Mutations in a minibinder against a flavodoxin-like fold protein

The target was a flavodoxin-like fold domain-containing protein from Pseudomonadota.

Target sequence: MSKILVISGHPDLKASNTNSLIINELKESMENVEVRRLDTLYPTYAIDIEAEQQALIDADIVVLQFPFYWYSVPALLKKWIDDVLAYNFAYGSQGDKLKGKDMVLSFTIGGPKESYDPQGFNHFPIEELMKPLQQTAYLTQMNYHAPVYTHGMVYIEGVYNTLDAVEGRAKVHAERLIEMLKTLLK

Starting binder sequence: DDDDEMDELFSLLPKTGDPKTAARILAAAASKGNAPAFKKKLAELYKSGKISKEIFEMALDFIPD

Modelled complex:
């Protein structure tokens, strides 16, 4: 039976209006889902490499769930990538342990879609900013898929967005993610 | 302390018309405190009209949601 591993890279998932909702929707809608919340597991950044590698070995689909932060993954998820995707596990002459698994990027973006354009203040489309993670999938011999992402995900009470609007976007995001995962499982 | 440094950086925003300078100030301010503090200060400036919508929207990418 296929297993989905979700690595949550949110630095404080309990405080998230979006990432926590997406993860909960996924857990409620799909079977054989393991969620590893890095903020809870590793508050001191001391990654248990062996435990994380075993979770990866057991998985068929690896979902990286995170808020887009500094045009990339948050620091703790980057630490997980650096430590866990090790020589002779994820790459190198004996590093075939991830070969053939699916790598899925699922992330939320605070800023407006229009800013991620050559004419916008962020200059680059999201897909260009994902190239380092795409290359990570290639090096580790995982199957890379079109990322699932949603803009406009910051809620500031009384100032920016409504909670209902942000939660609605998160539910639509989760539906798109679930649809992709169901396709991959077939 | 980090809140004082963040406040000092934010005070520079209303005086700049250059988006690149605004982005550098926002990035520096975001690095000085935690996300709740940065979010609160940003909201106060926007609600009071001291920063433009464009500068406010630049800052949203420094807040994990």
């Amino acid at each position: 039976m296929s297993k989905i591993l979700v690595i949550s890279g949110h630095p404080d998932l309990k405080a998230s209006n979006t990432n926590s909702l997406i993860i909960n929707e996924l857990k409620e809608s799909m079977e054989n889902v393991e969620v590893r919340r890095l903020d809870t597991l590793y508050p001191t950044y001391a990654i248990d490499i062996e435990a994380e590698q075993q979770a990866l070995i057991d998985a068929d689909i690896v979902v990286l769930q995170f808020p887009f932060y500094w045009y990339s993954v948050p620091a703790l998820l980057k630490k997980w990538i650096d430590d866990v995707l090790a020589y002779n596990f994820a790459y190198g002459s004996q590093g075939d342990k991830l070969k053939g698994k699916d790598m899925v990027l699922s992330f939320t973006i605070g800023g407006p879609k229009e800013s991620y354009d050559p004419q916008g203040f962020n200059h680059f489309p999201i897909e260009e900013l994902m190239k380092p993670l795409q290359q990570t999938a290639y090096l580790t011999q995982m199957n890379y898929h079109a990322p699932v992402y949603t803009h406009g995900m910051v809620y500031i009470e009384g100032v920016y967005n409504t909670l209902d609007a942000v939660e609605g976007r998160a539910k639509v995001h989760a539906e798109r993610l679930i649809e992709m995962l169901k396709t991959l499982l077939k | 302390d980090d809140d004082d440094e963040m406040d000092e950086l934010f005070s520079l925003l209303p005086k700049t018309g250059d988006p690149k300078t605004a982005a550098r100030i926002l990035a520096a301010a975001a690095s000085k405190g935690n996300a709740p503090a940065f979010k609160k200060k940003l909201a106060e400036l926007y609600k009071s009209g001291k920063i433009s919508k464009e500068i406010f929207e630049m800052a949203l990418d420094f807040i994990p949601d």

All structures and binding outcomes described here were predicted by a computational model, and none was measured.

Trial 1 combined F56I, L60W and D65W. In the binder's fourth helix, Phe56 lay against target Ile156, Val159 and Tyr160, and Leu60 against target Gly110, Val154 and Tyr160. The binder's C-terminal Asp65 hydrogen bonded to target Ser16, Thr18 and Thr108. The variant was predicted to bind worse, so the starting design remained the template, the best design so far and the basis for the next trial. No reliable binding pose emerged. Two tryptophans may have crowded the site, but the three effects could not be separated.

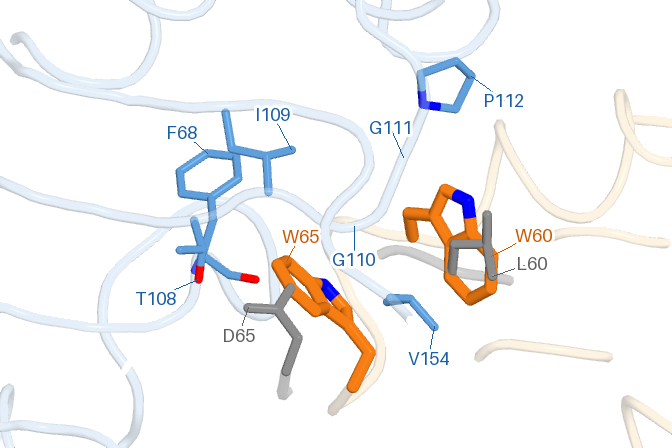
D65W and L60W laid onto the template's pose near target Thr108, Gly110 and Val154, with old side chains in gray, new ones in orange and target residues in blue. These views use one predicted model apiece and draw its polar contacts as dashes; the description keeps to bonds found in a majority of the models.

Trial 2 paired L60H with I63Y. Binder Leu60 and Ile63, the latter in the C-terminal loop, both touched target Val154. Together the mutations were predicted to be damaging, and they were dropped. The variant could not be placed with confidence. A polar histidine may have suited the largely nonpolar patch poorly, or the tyrosine may have been too bulky for the loop.

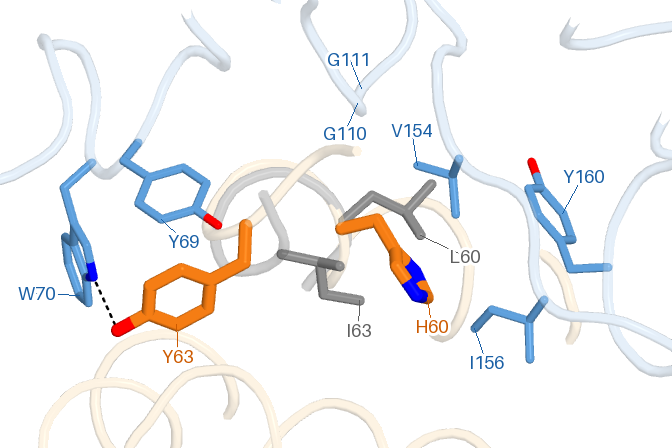
L60H and I63Y with target Tyr69, Gly110, Val154 and Tyr160.

Trial 3 made S31R in the binder's second helix, where the serine had no lasting contact with the target. The mutation was predicted to be tolerated, with binding about unchanged, and the template stayed as it was. Arg31 reached target Trp70, and binder Leu60 picked up target Gly111. A flexible side chain resting on the tryptophan probably added little.

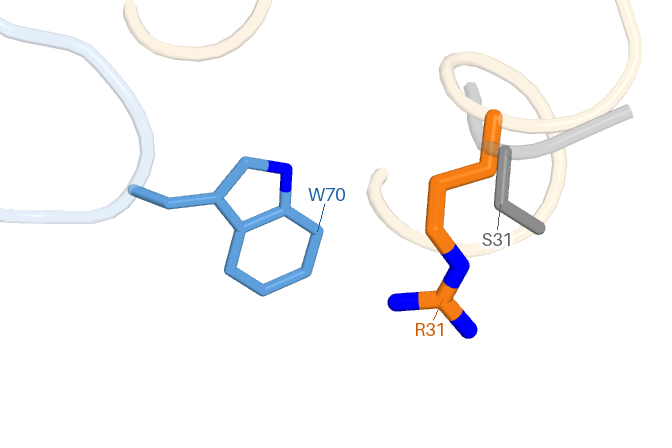
S31R beside target Trp70.

Trial 4 made D61A in the fourth helix. Binder Asp61 had hydrogen bonded to target Tyr116, Asn122 and the backbone of Gly111. The variant was predicted to bind far better and became the template. Ala61 sat against target Tyr71 and formed a backbone-to-backbone hydrogen bond with target Trp70. Binder Glu54 also gained contact with target Phe121, binder Leu60 with target Gly111, and binder Asp65 bonded to the backbone of target Gly110. Burying the carboxylate may have cost more than its hydrogen bonds repaid, whereas a small, helix-favoring alanine could let the backbones meet.

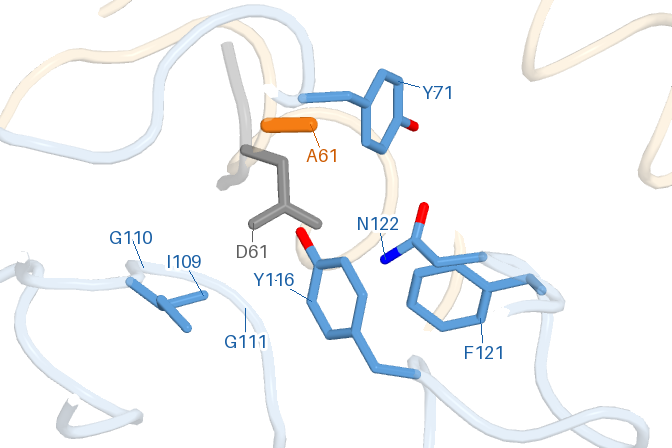
D61A among target Tyr71, Gly111, Tyr116 and Asn122.

Trial 5 made E57I, one helical turn away. Binder Glu57 touched target Pro112, Phe121 and Tyr160 and hydrogen bonded to that tyrosine. This mutation was predicted to be severely damaging and was not kept. Ile57 retained only Pro112. Despite some new packing elsewhere, binder Glu54 lost target Phe121 and binder Asp65 lost its bond to target Gly110. The shorter, branched isoleucine apparently could not replace glutamate's reach and polar tip.

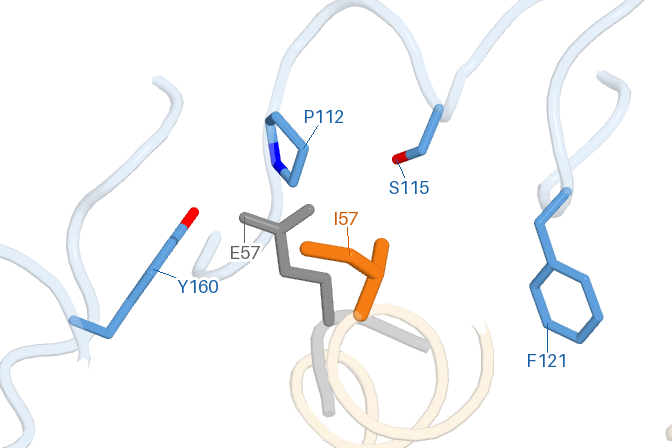
E57I with target Pro112, Phe121 and Tyr160.

Trial 6 combined Y46V, E57F and D65R. Tyr46, in the binder's third helix, rested on target Val159, while binder Glu57 bonded to target Tyr160 and binder Asp65 to target Ser16, Thr18, Thr108 and Gly110. The variant was predicted to bind far worse, leaving the template unchanged. Its pose was uncertain. Lost hydrogen bonds at position 57, a long cation at 65 or reduced packing at 46 could each have contributed.

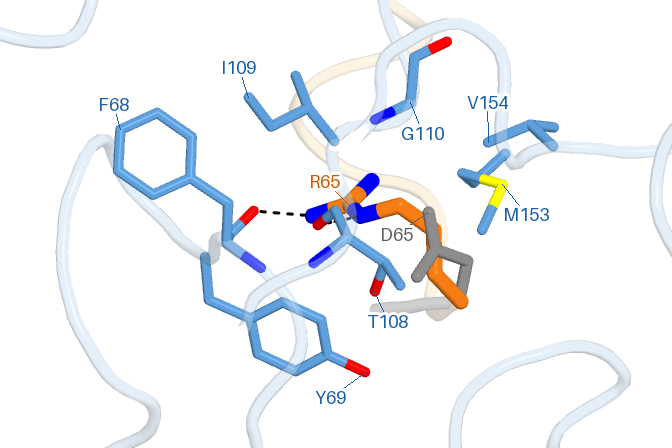
D65R near target Thr108, Gly110, Met153 and Val154.

Trial 7 made F62N in the fourth helix, where the phenylalanine leaned on target Trp70. The change was predicted to be highly damaging and was discarded. There was no dependable pose to inspect, but the likely cause was that a small polar amide could not cover the tryptophan as an aromatic ring had.

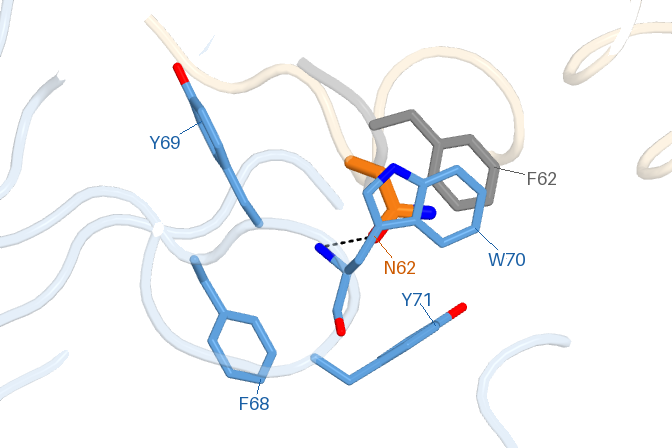
F62N beside target Tyr69, Trp70 and Tyr71.

Trial 8 paired A43Y with A61M. Binder Ala43, in the third helix, touched target Ile156 and Val159, and binder Ala61 met target Trp70 and Tyr71. Predicted binding was far worse, and both alanines stayed. The model settled on no clear arrangement of the complex. Either larger side chain might have held the binder away from a surface that alanine had approached closely.

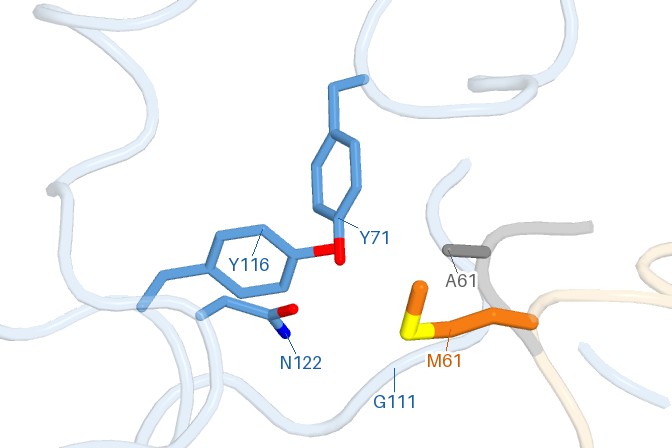
A61M among target Tyr71, Gly111, Tyr116 and Asn122.

Trial 9 combined K39L, K47Y and F62L. The two third-helix lysines touched target Ile156 and Val159, respectively, and binder Phe62 touched target Trp70. The set was predicted to be strongly damaging and was not carried forward. Its contacts could not be assigned reliably. Loss of the ring at position 62 would fit trial 7, although the lysine replacements may also have mattered.

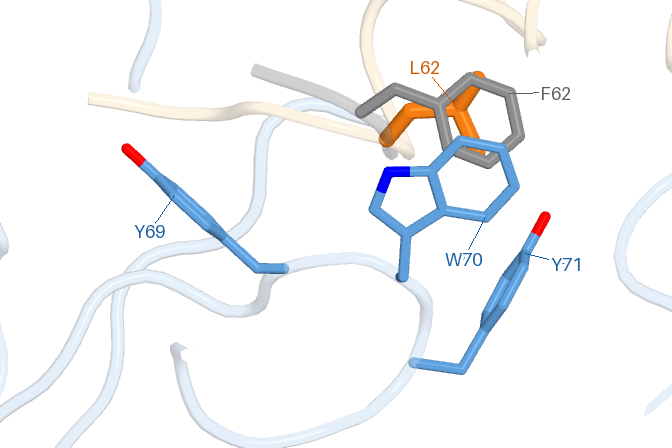
F62L with target Tyr69, Trp70 and Tyr71.

Trial 10 paired F56Y with L60R. Binder Phe56 contacted target Ile156 and Tyr160, and binder Leu60 covered target Gly110, Gly111, Val154 and Tyr160. The double mutant was predicted to bind much worse, so the template stood. No trustworthy pose resulted. Both mutations brought polar groups to a mostly hydrophobic surface, where shedding water would probably have been costly.

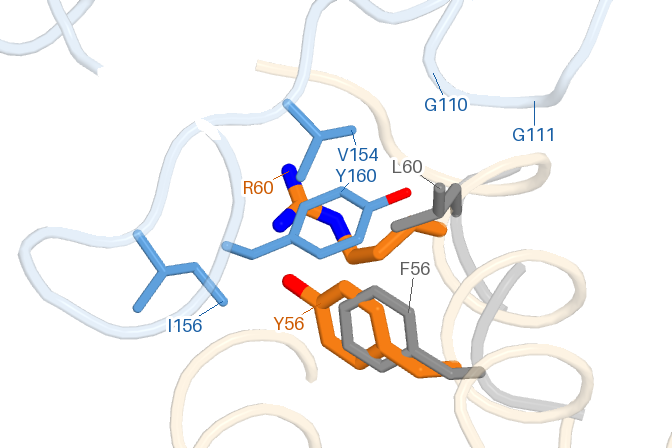
L60R and F56Y near target Gly110, Val154, Ile156 and Tyr160.

Trial 11 combined A23Q, S31R and D65S. Ala23 and Ser31, in the binder's second helix, had no consistent target contacts. Binder Asp65 bonded to target Ser16, Thr18, Thr108 and Gly110 and touched Met153 and Val154. The combination was predicted to be advantageous, and all three mutations entered the template. Gln23 hydrogen bonded to target Tyr71, Asn122 and the backbone of Phe121. Ser65 kept the backbone bonds to target Ser16 and Thr18, bonded to Thr108 and touched Met153, while Arg31 found no stable partner. The glutamine's new bonds were a plausible source of the gain, as was removing a charge at position 65, but neither was tested alone.

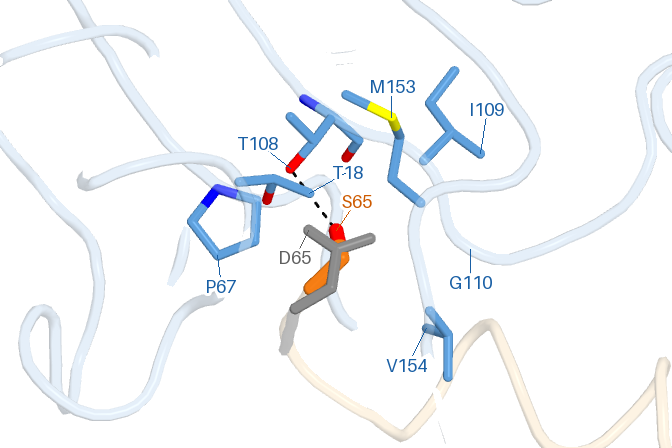
D65S with target Thr18, Thr108 and Met153.

Trial 12 made L60R by itself, replacing the leucine that lay over target Gly110, Gly111, Val154 and Tyr160. It was predicted to be very damaging and was not adopted. Arg60 hydrogen bonded to target Tyr160 and the Gly110 backbone and touched Pro112, but it gave up Val154. Binder Glu57 lost target Tyr160, and binder Glu54 lost target Phe121. The arginine seemed to gain its bonds at the expense of nonpolar packing and its neighbors' interactions.

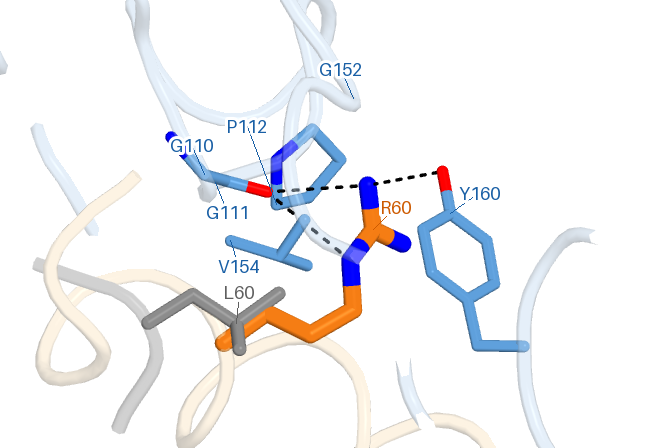
L60R among target Gly110, Pro112, Val154 and Tyr160.

Trial 13 made F62I. In this template, binder Phe62 contacted both Trp70 and Tyr71 of the target. The variant was predicted to bind worse, and phenylalanine was retained. Ile62 reached only Trp70, and binder Gln23 lost its hydrogen bonds to target Tyr71 and Asn122. Hydrophobicity alone appeared insufficient, perhaps because the broad ring also helped to position the second helix.

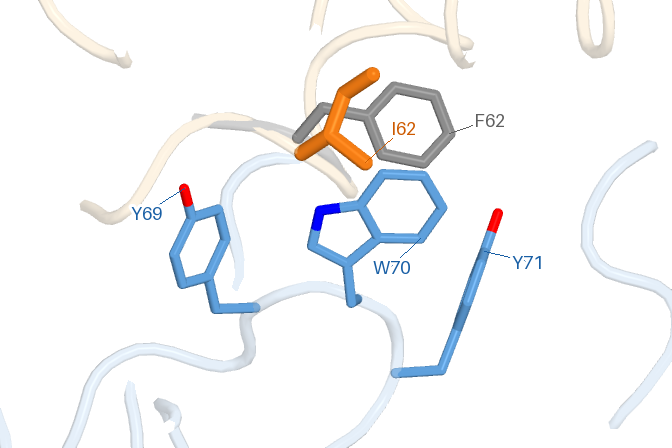
F62I next to target Tyr69, Trp70 and Tyr71.

Trial 14 paired L60Y with I63Y. Binder Leu60 touched target Gly110, Gly111, Val154 and Tyr160, sharing the valine with binder Ile63. With two tyrosines the design was predicted to bind far worse, and it was set aside. Tyr60 contacted target Gly110, Val154 and Ile156 but missed Gly111 and Tyr160, and Tyr63 only grazed target Tyr69. Binder Ser65 lost its bond to the backbone of target Thr108. The hydroxyl may have displaced the ring at position 60, or Tyr63, also present in trial 2, may have disturbed the loop.

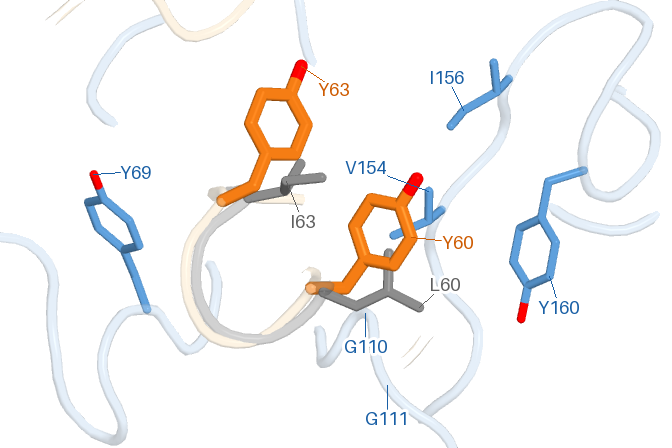
L60Y and I63Y with target Tyr69, Gly110, Val154 and Ile156.

Trial 15 made F56L, where the binder's ring lay against target Ile156 and Tyr160. Leucine was predicted to be tolerated, with no clear gain or loss, so the template kept Phe56. Leu56 touched only Tyr160, while binder Lys39 bonded to the backbone of target Tyr155 and binder Lys47 reached target Val159. Those contacts may have compensated, or a medium-sized hydrophobic residue may simply have sufficed.

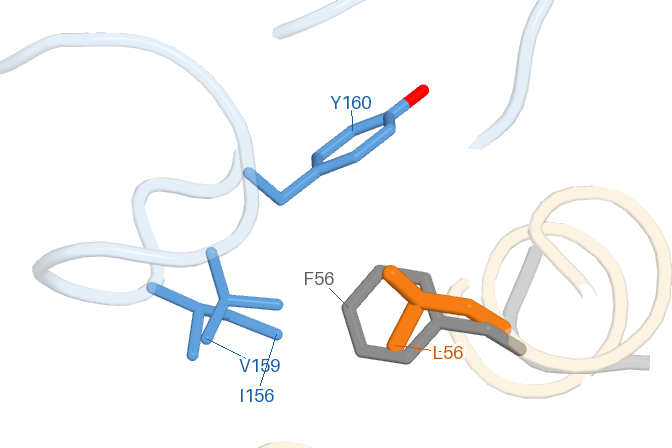
F56L near target Ile156, Val159 and Tyr160.

Trial 16 paired A30S with L60F. Ala30, in the binder's second helix, had no persistent target contact, and binder Leu60 still covered target Gly110, Gly111, Val154 and Tyr160. The pair was predicted to be advantageous and was kept. Phe60 met the same residues as leucine had, Ser30 just brushed target Trp70, and binder Ser65 lost its bond to the backbone of target Thr108. These contacts did not clearly explain the gain. A flat, nonpolar ring may have fitted the glycines more snugly, but a contribution from Ser30 could not be excluded.

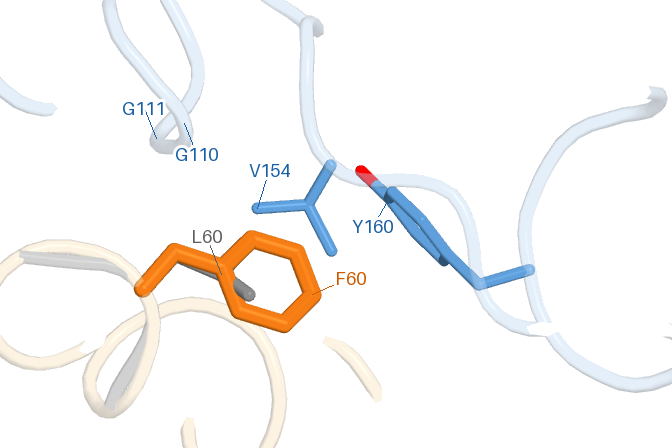
L60F with target Gly110, Gly111, Val154 and Tyr160.

The best design overall came from trial 16 and carried A23Q, A30S, S31R, L60F, D61A and D65S. It was predicted to bind far better than the starting design, and its interface was modelled with confidence.

Final binder sequence: DDDDEMDELFSLLPKTGDPKTAQRILAAASRKGNAPAFKKKLAELYKSGKISKEIFEMAFAFIPS

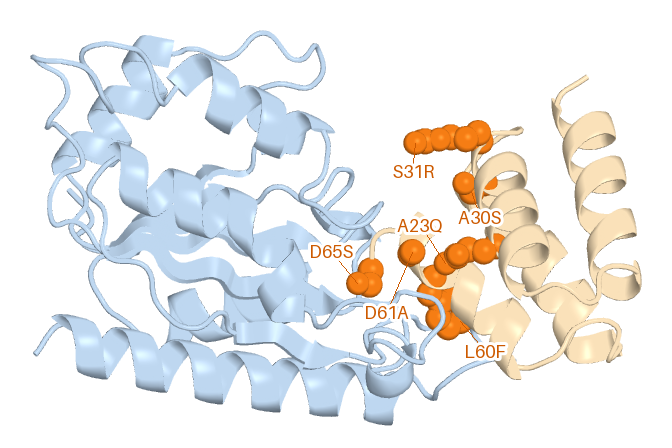
The whole final complex, with the target in pale blue, the binder in pale orange and side chains that differ from the start as orange spheres.

The predictions favored an interface built around the binder's fourth helix. The clearest preference was for a small alanine at position 61, close to target Trp70 and Tyr71. Single mutations also supported an aromatic phenylalanine at 62 against target Trp70 and a glutamate at 57 bonding to target Tyr160. Position 60 fared best with phenylalanine or leucine over target Gly110, Gly111 and Val154, and position 56 accepted either of those side chains. On the evidence of combined mutations only, the predictions also favored neutral hydrogen-bonding residues on either side of this core: glutamine at 23, facing target Tyr71 and Asn122, and serine at 65, facing target Thr108.

The predictions argued against aspartate at 61, arginine at 60, isoleucine at 57 and loss of the ring at 62. Less certainly, they disfavored bulky replacements at 43, 61, 63 and 65, and rings bearing polar groups at 60. At positions 60 and 61, a well-fitted nonpolar side chain was predicted to bind better than a charged one, even when the charged one formed hydrogen bonds with the target.